Side-chain variation in a minibinder directed at thioredoxin

The target was a thioredoxin from Pentapetalae: MQFQAMVVTGKSWDKLILNSDVPVLVEFYASWCGPCRMVHRVIDEIAMDYTGRLKCFVLNADDDLEIAEDYEIKAVPVVLLFKNGEKRESVIGTMPKEFYVAAIERVLST

The starting design was a 69-residue minibinder: RSAFQEEIYRNLLRFAEFYGVDAQPVRDFFARFGDDDDAILDFAARMYKAQFPGSPEPFFVIVPYYRRR

Predicted complex (target, then binder):
């Protein structure tokens, strides 16, 4: 039973994010980021709610500086949403769950 | 503006729409300071705090690894 966000790294980025058969959510975080803990919990709930329609991942920006730099991640947490290998939405900072859900629904409906 | 600066701008416009907050201050601020990363992040933090004043934590923290200047 898979109801939690999975780990993605620079080595798995192309396969898991760019080549995904469904839309993808990626949270960029750092281990020293206090507010990132709250967002992790929200993302786990979203992963459960969207099983089969959205895959959710976390990426540790400290461990993958090239990916974080490629997407210009200058603050954490940041949630990026991908569809068909393209970044479609971003949410910068800690937000209530409904704000992330609104971004997800925009991606799913387009 | 950089891609990051545009993402913050879009985020704040989305935030204003979602919570029914006047977006004109966002447009006005970015017209003057939209190319200043520190300024736009400070603006975002103040805007988020105004909407969620009871939050005990920062809404985000700066990633130091990407500052090259």
């Amino acid at each position: 039973m898979q109801f939690q966000a999975m780990v993605v790294t620079g080595k798995s980025w192309d396969k898991l994010i760019l080549n995904s058969d469904v839309p993808v959510l990626v949270e960029f975080y750092a281990s020293w980021c206090g507010p990132c803990r709250m967002v992790h919990r929200v993302i786990d709930e979203i992963a459960m709610d969207y099983t089969g329609r959205l895959k959710c991942f976390v990426l540790n920006a400290d461990d993958d500086l090239e990916i974080a730099e490629d997407y210009e991640i200058k603050a954490v947490p940041v949630v990026l949403l991908f569809k068909n290998g393209e970044k479609r939405e971003s949410v910068i900072g800690t937000m209530p769950k409904e704000f992330y859900v609104a971004a997800i629904e925009r991606v799913l409906s387009t | 503006r950089s891609a990051f600066q545009e993402e913050i701008y879009r985020n704040l416009l989305r935030f204003a729409e979602f919570y029914g907050v006047d977006a004109q201050p966002v447009r006005d601020f970015f017209a003057r300071f939209g190319d200043d990363d520190d300024a736009i992040l400070d603006f975002a933090a103040r805007m988020y705090k105004a909407q969620f004043p009871g939050s005990p934590e920062p809404f985000f923290v700066i990633v130091p690894y990407y500052r090259r200047r």

The binder's first helix lay along target strand K87–I92 and reached the helix bearing F99. Its C-terminal loop crossed target W32, C33 and P35 and paired with the backbone of target K74 and V76. All structures and binding effects described here were computed, not measured.

The first candidate carried F18P, replacing a first-helix ring that rested on target E98, F99 and A102. Predicted binding deteriorated sharply, and the starting design remained the current lead. Proline made no stable contact and probably also distorted the helix.

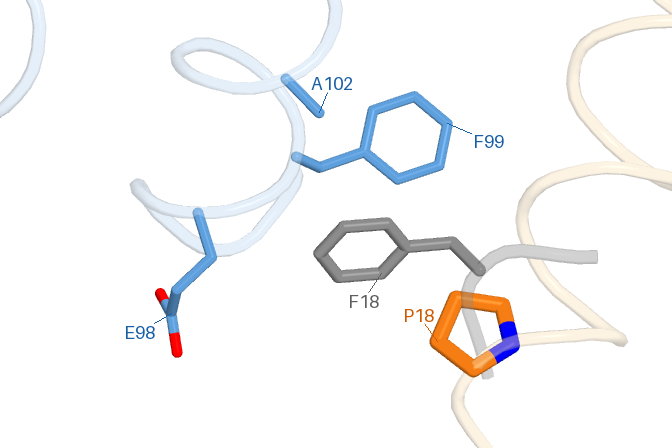
F18P beside target E98, F99 and A102, with the old side chain gray, the new one orange and target residues blue. Each close-up shows one of several predicted models, with close polar atoms joined by dashes; some don't hold up in repeat predictions, and the text doesn't count them.

Y48V and V61Y came together. Binder Y48 had touched target M95 and hydrogen-bonded to the I92 backbone, while binder V61 covered target W32, C33 and P35 and paired with V76. This candidate was predicted to bind about as favorably as the lead and was set aside. The pose shifted and both hydrogen bonds vanished, but new backbone pairing between binder Y61 and target T94 may have compensated.

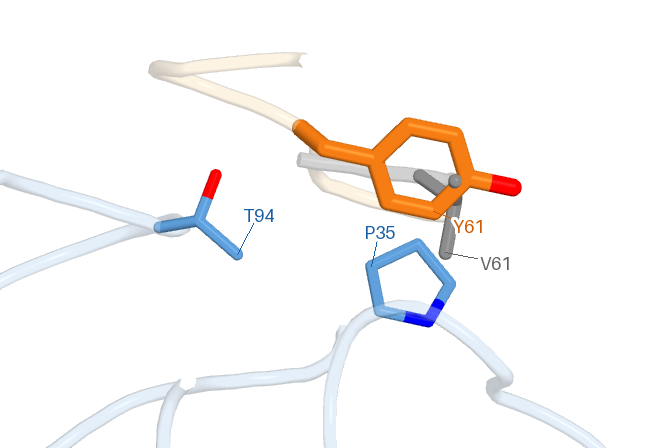
V61Y near target P35 and T94, with the old binder overlaid on the new pose.

E7D shortened a residue bonded to target K87 and S90, while V63L enlarged one lying on target K74, A75 and V76. The predicted effect was favorable, and this candidate became the current lead. Binder D7 kept the salt bridge to target K87, and binder L63 additionally reached target W32 and I73. Fuller hydrophobic packing is a plausible cause, although neither mutation was tested alone.

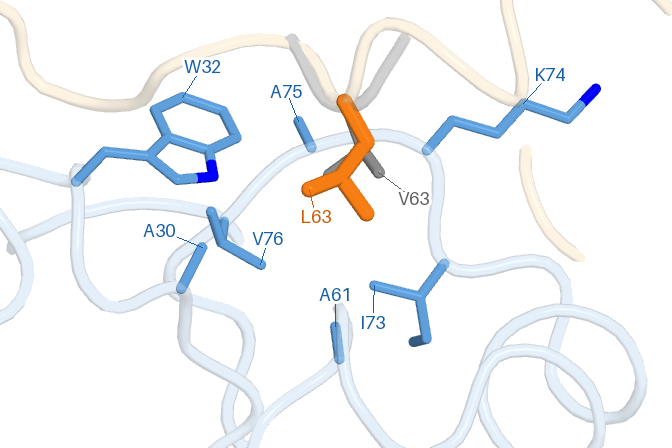
V63L among target W32, I73, K74, A75 and V76.

D7N neutralized that partner of target K87, and F60L replaced a loop ring lying on target A75 and G93. With both, the binder was expected to grip far worse than the lead. Leucine retained those neighbors, but the salt bridge disappeared, as did the bond from binder Y48 to target I92. Either mutation could have been responsible.

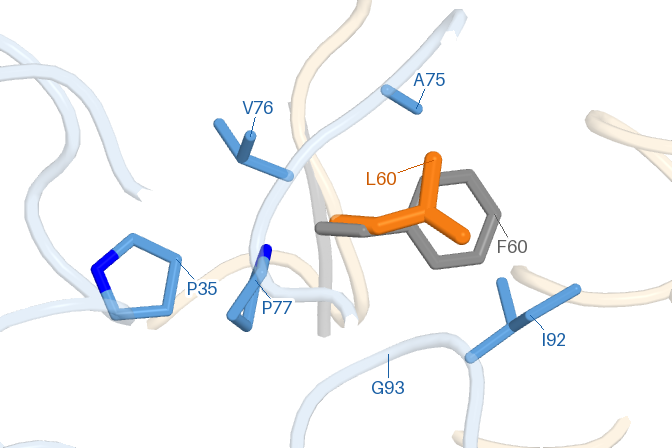
F60L near target A75, I92 and G93.

E57H altered a loop residue that only grazed target G34 and P35. Predicted binding held steady, and the lead was unchanged. Histidine reached target M38, apparently to little benefit.

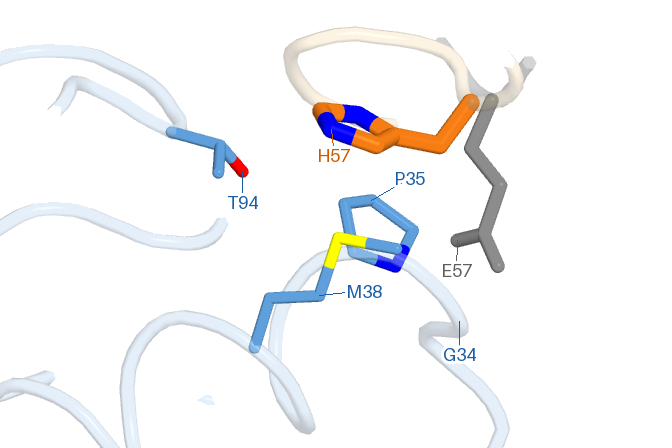
E57H near target G34, P35 and M38.

Y66V removed a loop tyrosine that hydrogen-bonded to the target backbone at L65 and E69 and touched A68, I73 and K74. The modelled variant bound about as well as the lead and was not retained. Valine had no lasting partner, suggesting that these contacts near the binder's end were dispensable.

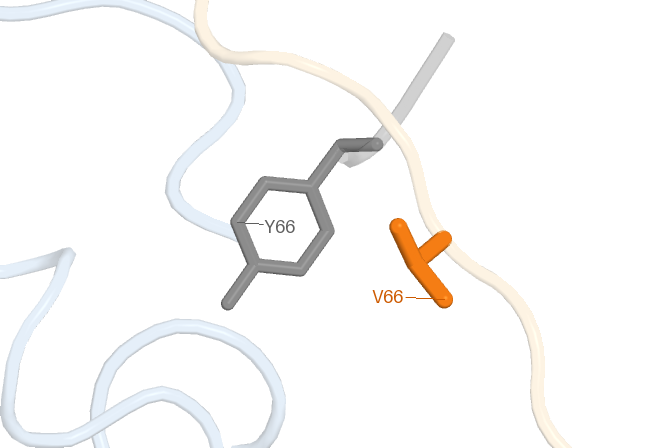
Y66V with the old binder overlaid on the new pose and no target residue near enough to draw.

F18M exchanged the ring against target E98, F99 and A102 for a flexible side chain. The computed effect was negligible, and the lead stood. Methionine still met target E98 and F99, so a nonpolar residue compatible with a helix seemed sufficient.

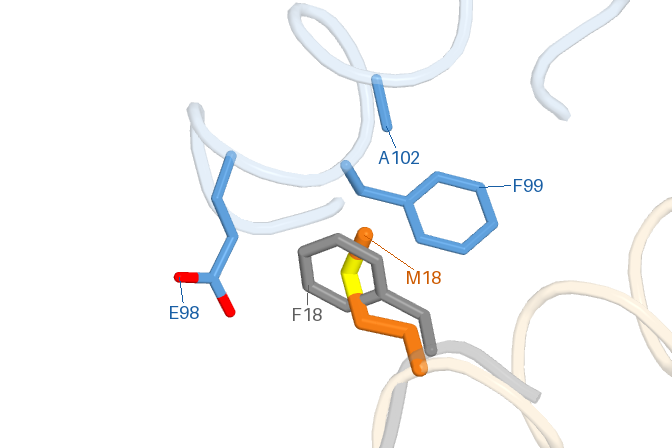
F18M beside target E98, F99 and A102.

R14V and F15N changed an arginine that formed a salt bridge with target E89 and a ring that lay on target M95 and F99. The predicted grip was weaker than the lead's. Both new residues touched target F99, but the bridge and position 15's contact with target M95 were gone, and either loss may have mattered.

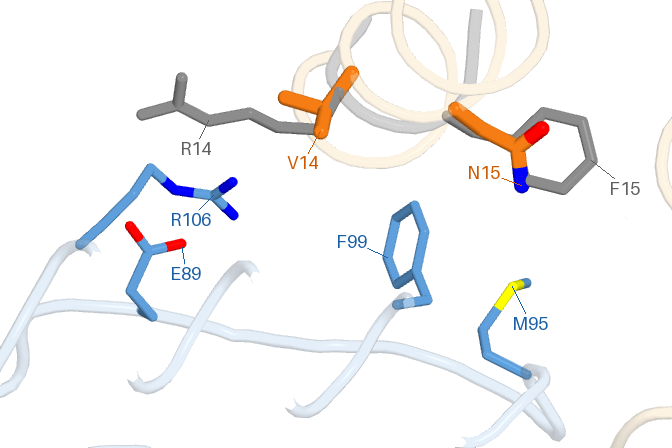
R14V and F15N near target E89, M95, F99 and R106.

L41V shortened a third-helix residue that scarcely reached target A75. Predicted binding was essentially unchanged, and the lead was kept. Valine made no persistent contact, consistent with a peripheral position.

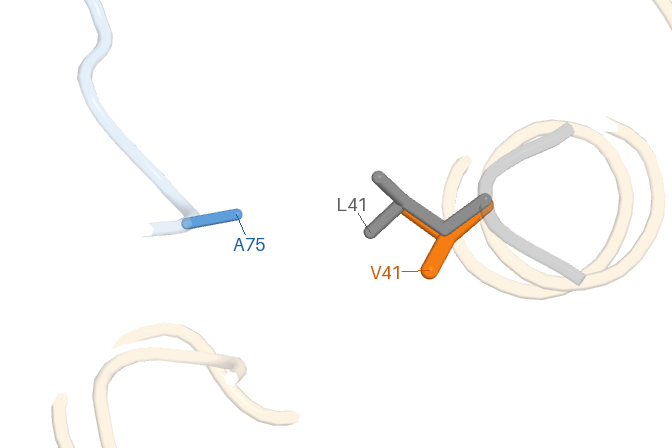
L41V near target A75.

R14D reversed the charge beside target E89 and R106, while F60L again replaced the ring over target A75 and G93. This candidate was predicted to bind less favorably than the lead. Aspartate bridged to target R106 but faced the like charge of E89. Leucine kept its neighbors, yet binder Y48 again lost its bond to target I92, so charge repulsion was only one possible explanation.

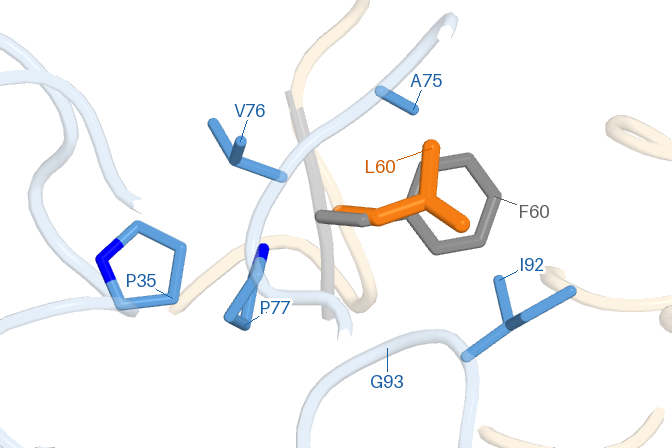
F60L beside target A75, P77 and G93.

A3L enlarged a first-helix residue whose backbone hydrogen-bonded to target E72. The prediction was favorable, and the candidate became the current lead. Leucine preserved that bond and settled against target Y71 and E72, probably burying surface that alanine could not reach.

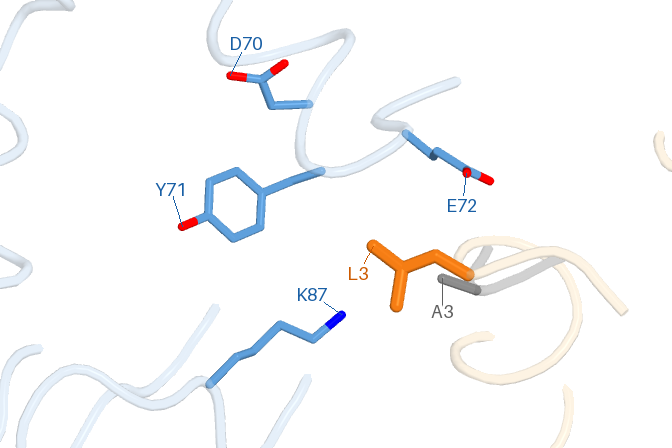
A3L near target Y71 and E72.

I8A trimmed a side chain resting on target I92, and E57H revisited the position skirting target G34 and P35. With these mutations, the binder was predicted to grip better, and both were carried forward. Alanine only brushed target I92, histidine met target M38, and binder R10 and P58 gained contacts with target R88 and P35, respectively. The earlier neutrality of E57H suggested a role for I8A or the combination, but I8A was never isolated.

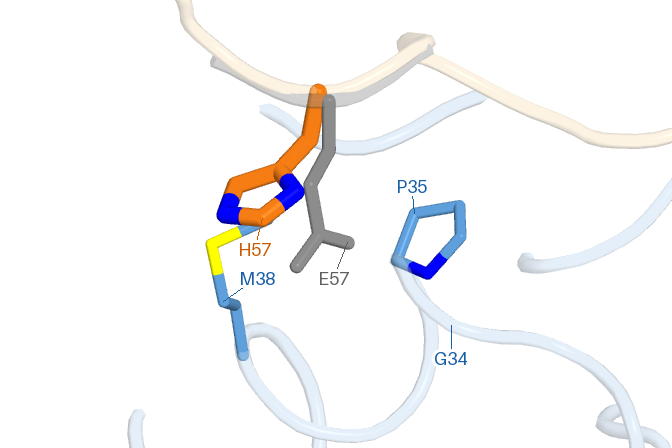
E57H beside target G34, P35 and M38.

V61M lengthened the residue covering target W32, C33 and P35. Computed binding stayed level with the lead, which was retained. Methionine reproduced those contacts and the backbone pairing with target V76, apparently adding nothing.

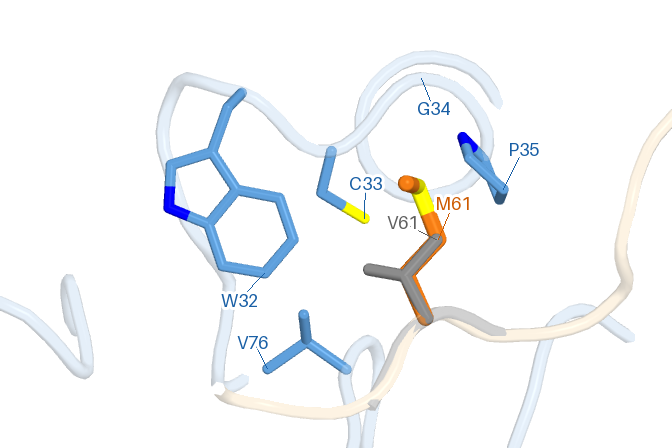
V61M among target W32, C33, P35 and V76.

F15R replaced the ring on target M95 and F99, and D37H replaced the acid paired with target K74. The variant's computed binding was less favorable than the lead's. Arginine kept only target M95, while histidine exchanged the salt bridge for a hydrogen bond. Both a charge on a nonpolar patch and weaker attraction to the lysine could have contributed.

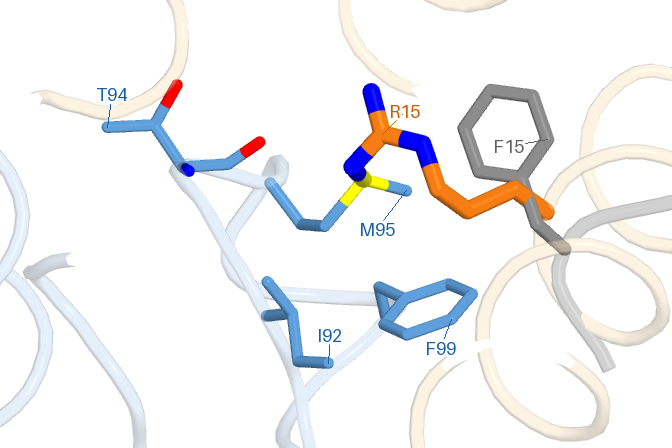
F15R near target M95 and F99.

V61W placed a bulky ring where valine met target W32, C33 and P35. The predicted effect was unfavorable relative to the lead. The local contacts survived and did not explain the decline, although distant binder R10 lost its bonds to target R88 and E89, perhaps through a small readjustment.

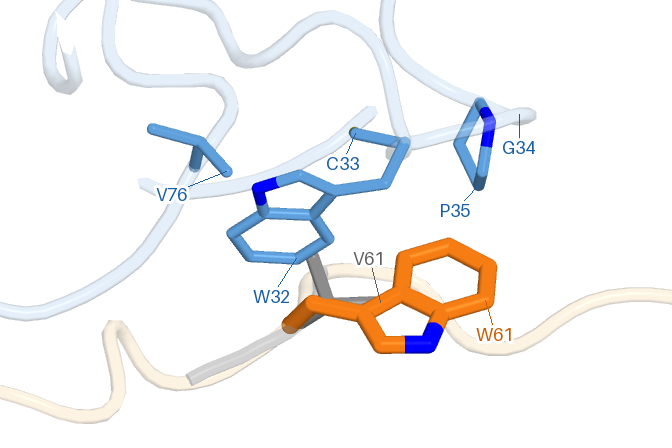
V61W among target W32, C33, P35 and V76.

L63Y altered the leucine nestled between target W32 and I73–V76. The modelled grip was poorer than the lead's. Tyrosine lay against target L65 and A68 instead, and backbone pairing with target K74 was lost, suggesting that the ring did not fit the original recess.

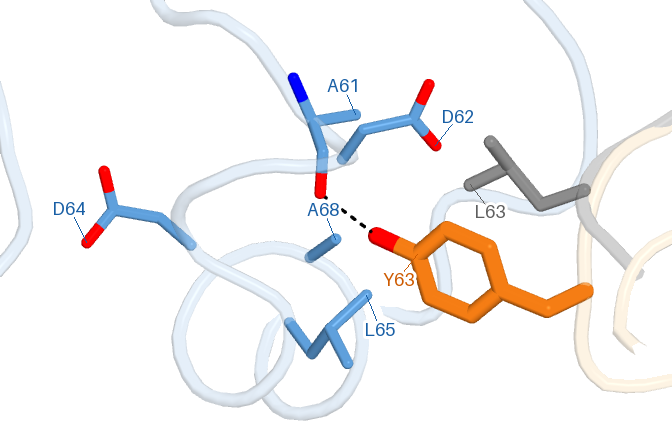
L63Y near target L65 and A68, with the old binder overlaid on the new pose.

F4E and P64I replaced a phenylalanine contacting target E72 and K74 and a proline resting on target W32. Predicted binding fell far below that of the lead. The pose shifted, with glutamate still on target K74 and isoleucine on target A75, and the binder's N-terminal hydrogen bonds to target E72 disappeared. Repulsion from that acid or a less rigid loop might have been responsible.

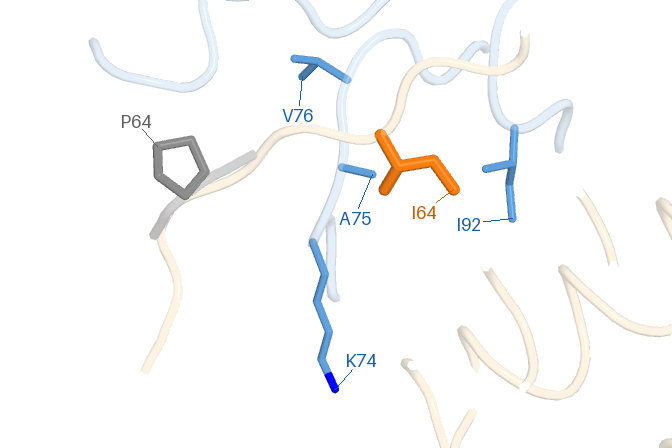
P64I near target K74, A75 and V76, with the old binder overlaid on the new pose.

Y48W changed the third-helix tyrosine that touched target M95 and bonded to the I92 backbone. The variant was expected to bind less favorably than the lead. Tryptophan bonded to the target T94 backbone instead, and binder F15 and Y19 left target F99, possibly displaced by the larger ring.

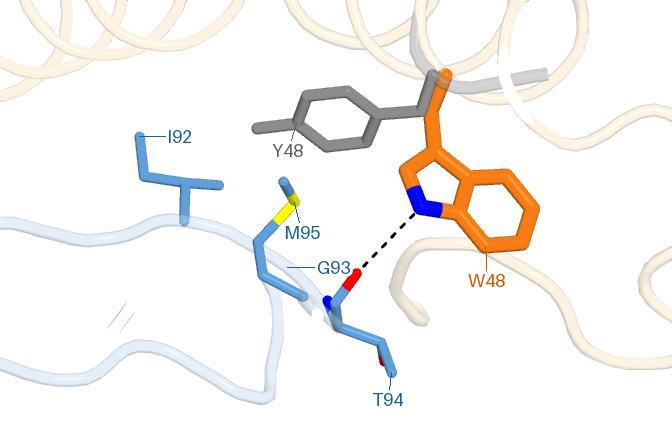
Y48W near target I92, T94 and M95.

The best design overall combined A3L, E7D, I8A, E57H and V63L and was predicted to bind far better than the start, with a confidently modelled interface: RSLFQEDAYRNLLRFAEFYGVDAQPVRDFFARFGDDDDAILDFAARMYKAQFPGSPHPFFVILPYYRRR

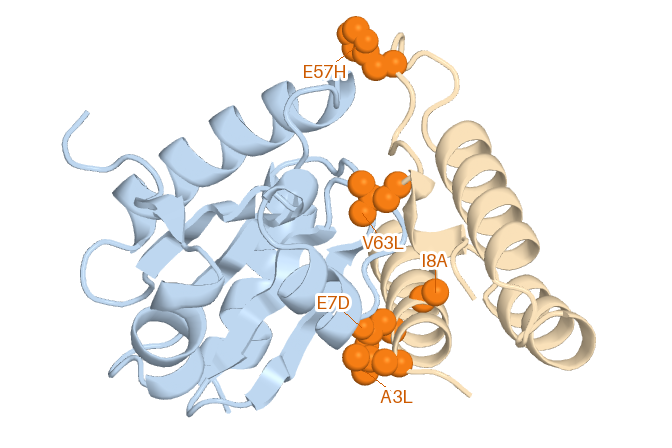
The final complex, with the target pale blue, the binder pale orange and side chains differing from the start as orange spheres.

The predictions favored nonpolar side chains of suitable size around a loop paired with the target backbone. On the binder, this meant leucine at 3 against target Y71, leucine at 63 between target W32 and I73, and valine or methionine at 61. The target's M95 and F99 patch was best served by binder F15, Y48 and either phenylalanine or methionine at 18. The preferred designs also kept binder F4, F60 and P64, acids at 7 and 37 facing target K87 and K74, and arginine at 14 facing target E89, although the evidence for these, as for F15, came from paired mutations. Binder positions 8, 41 and 66 tolerated smaller residues. The predictions disfavored proline at 18, oversized rings (tryptophan at 48 or 61, tyrosine at 63), and most combinations that gave up a salt bridge together with an aromatic contact.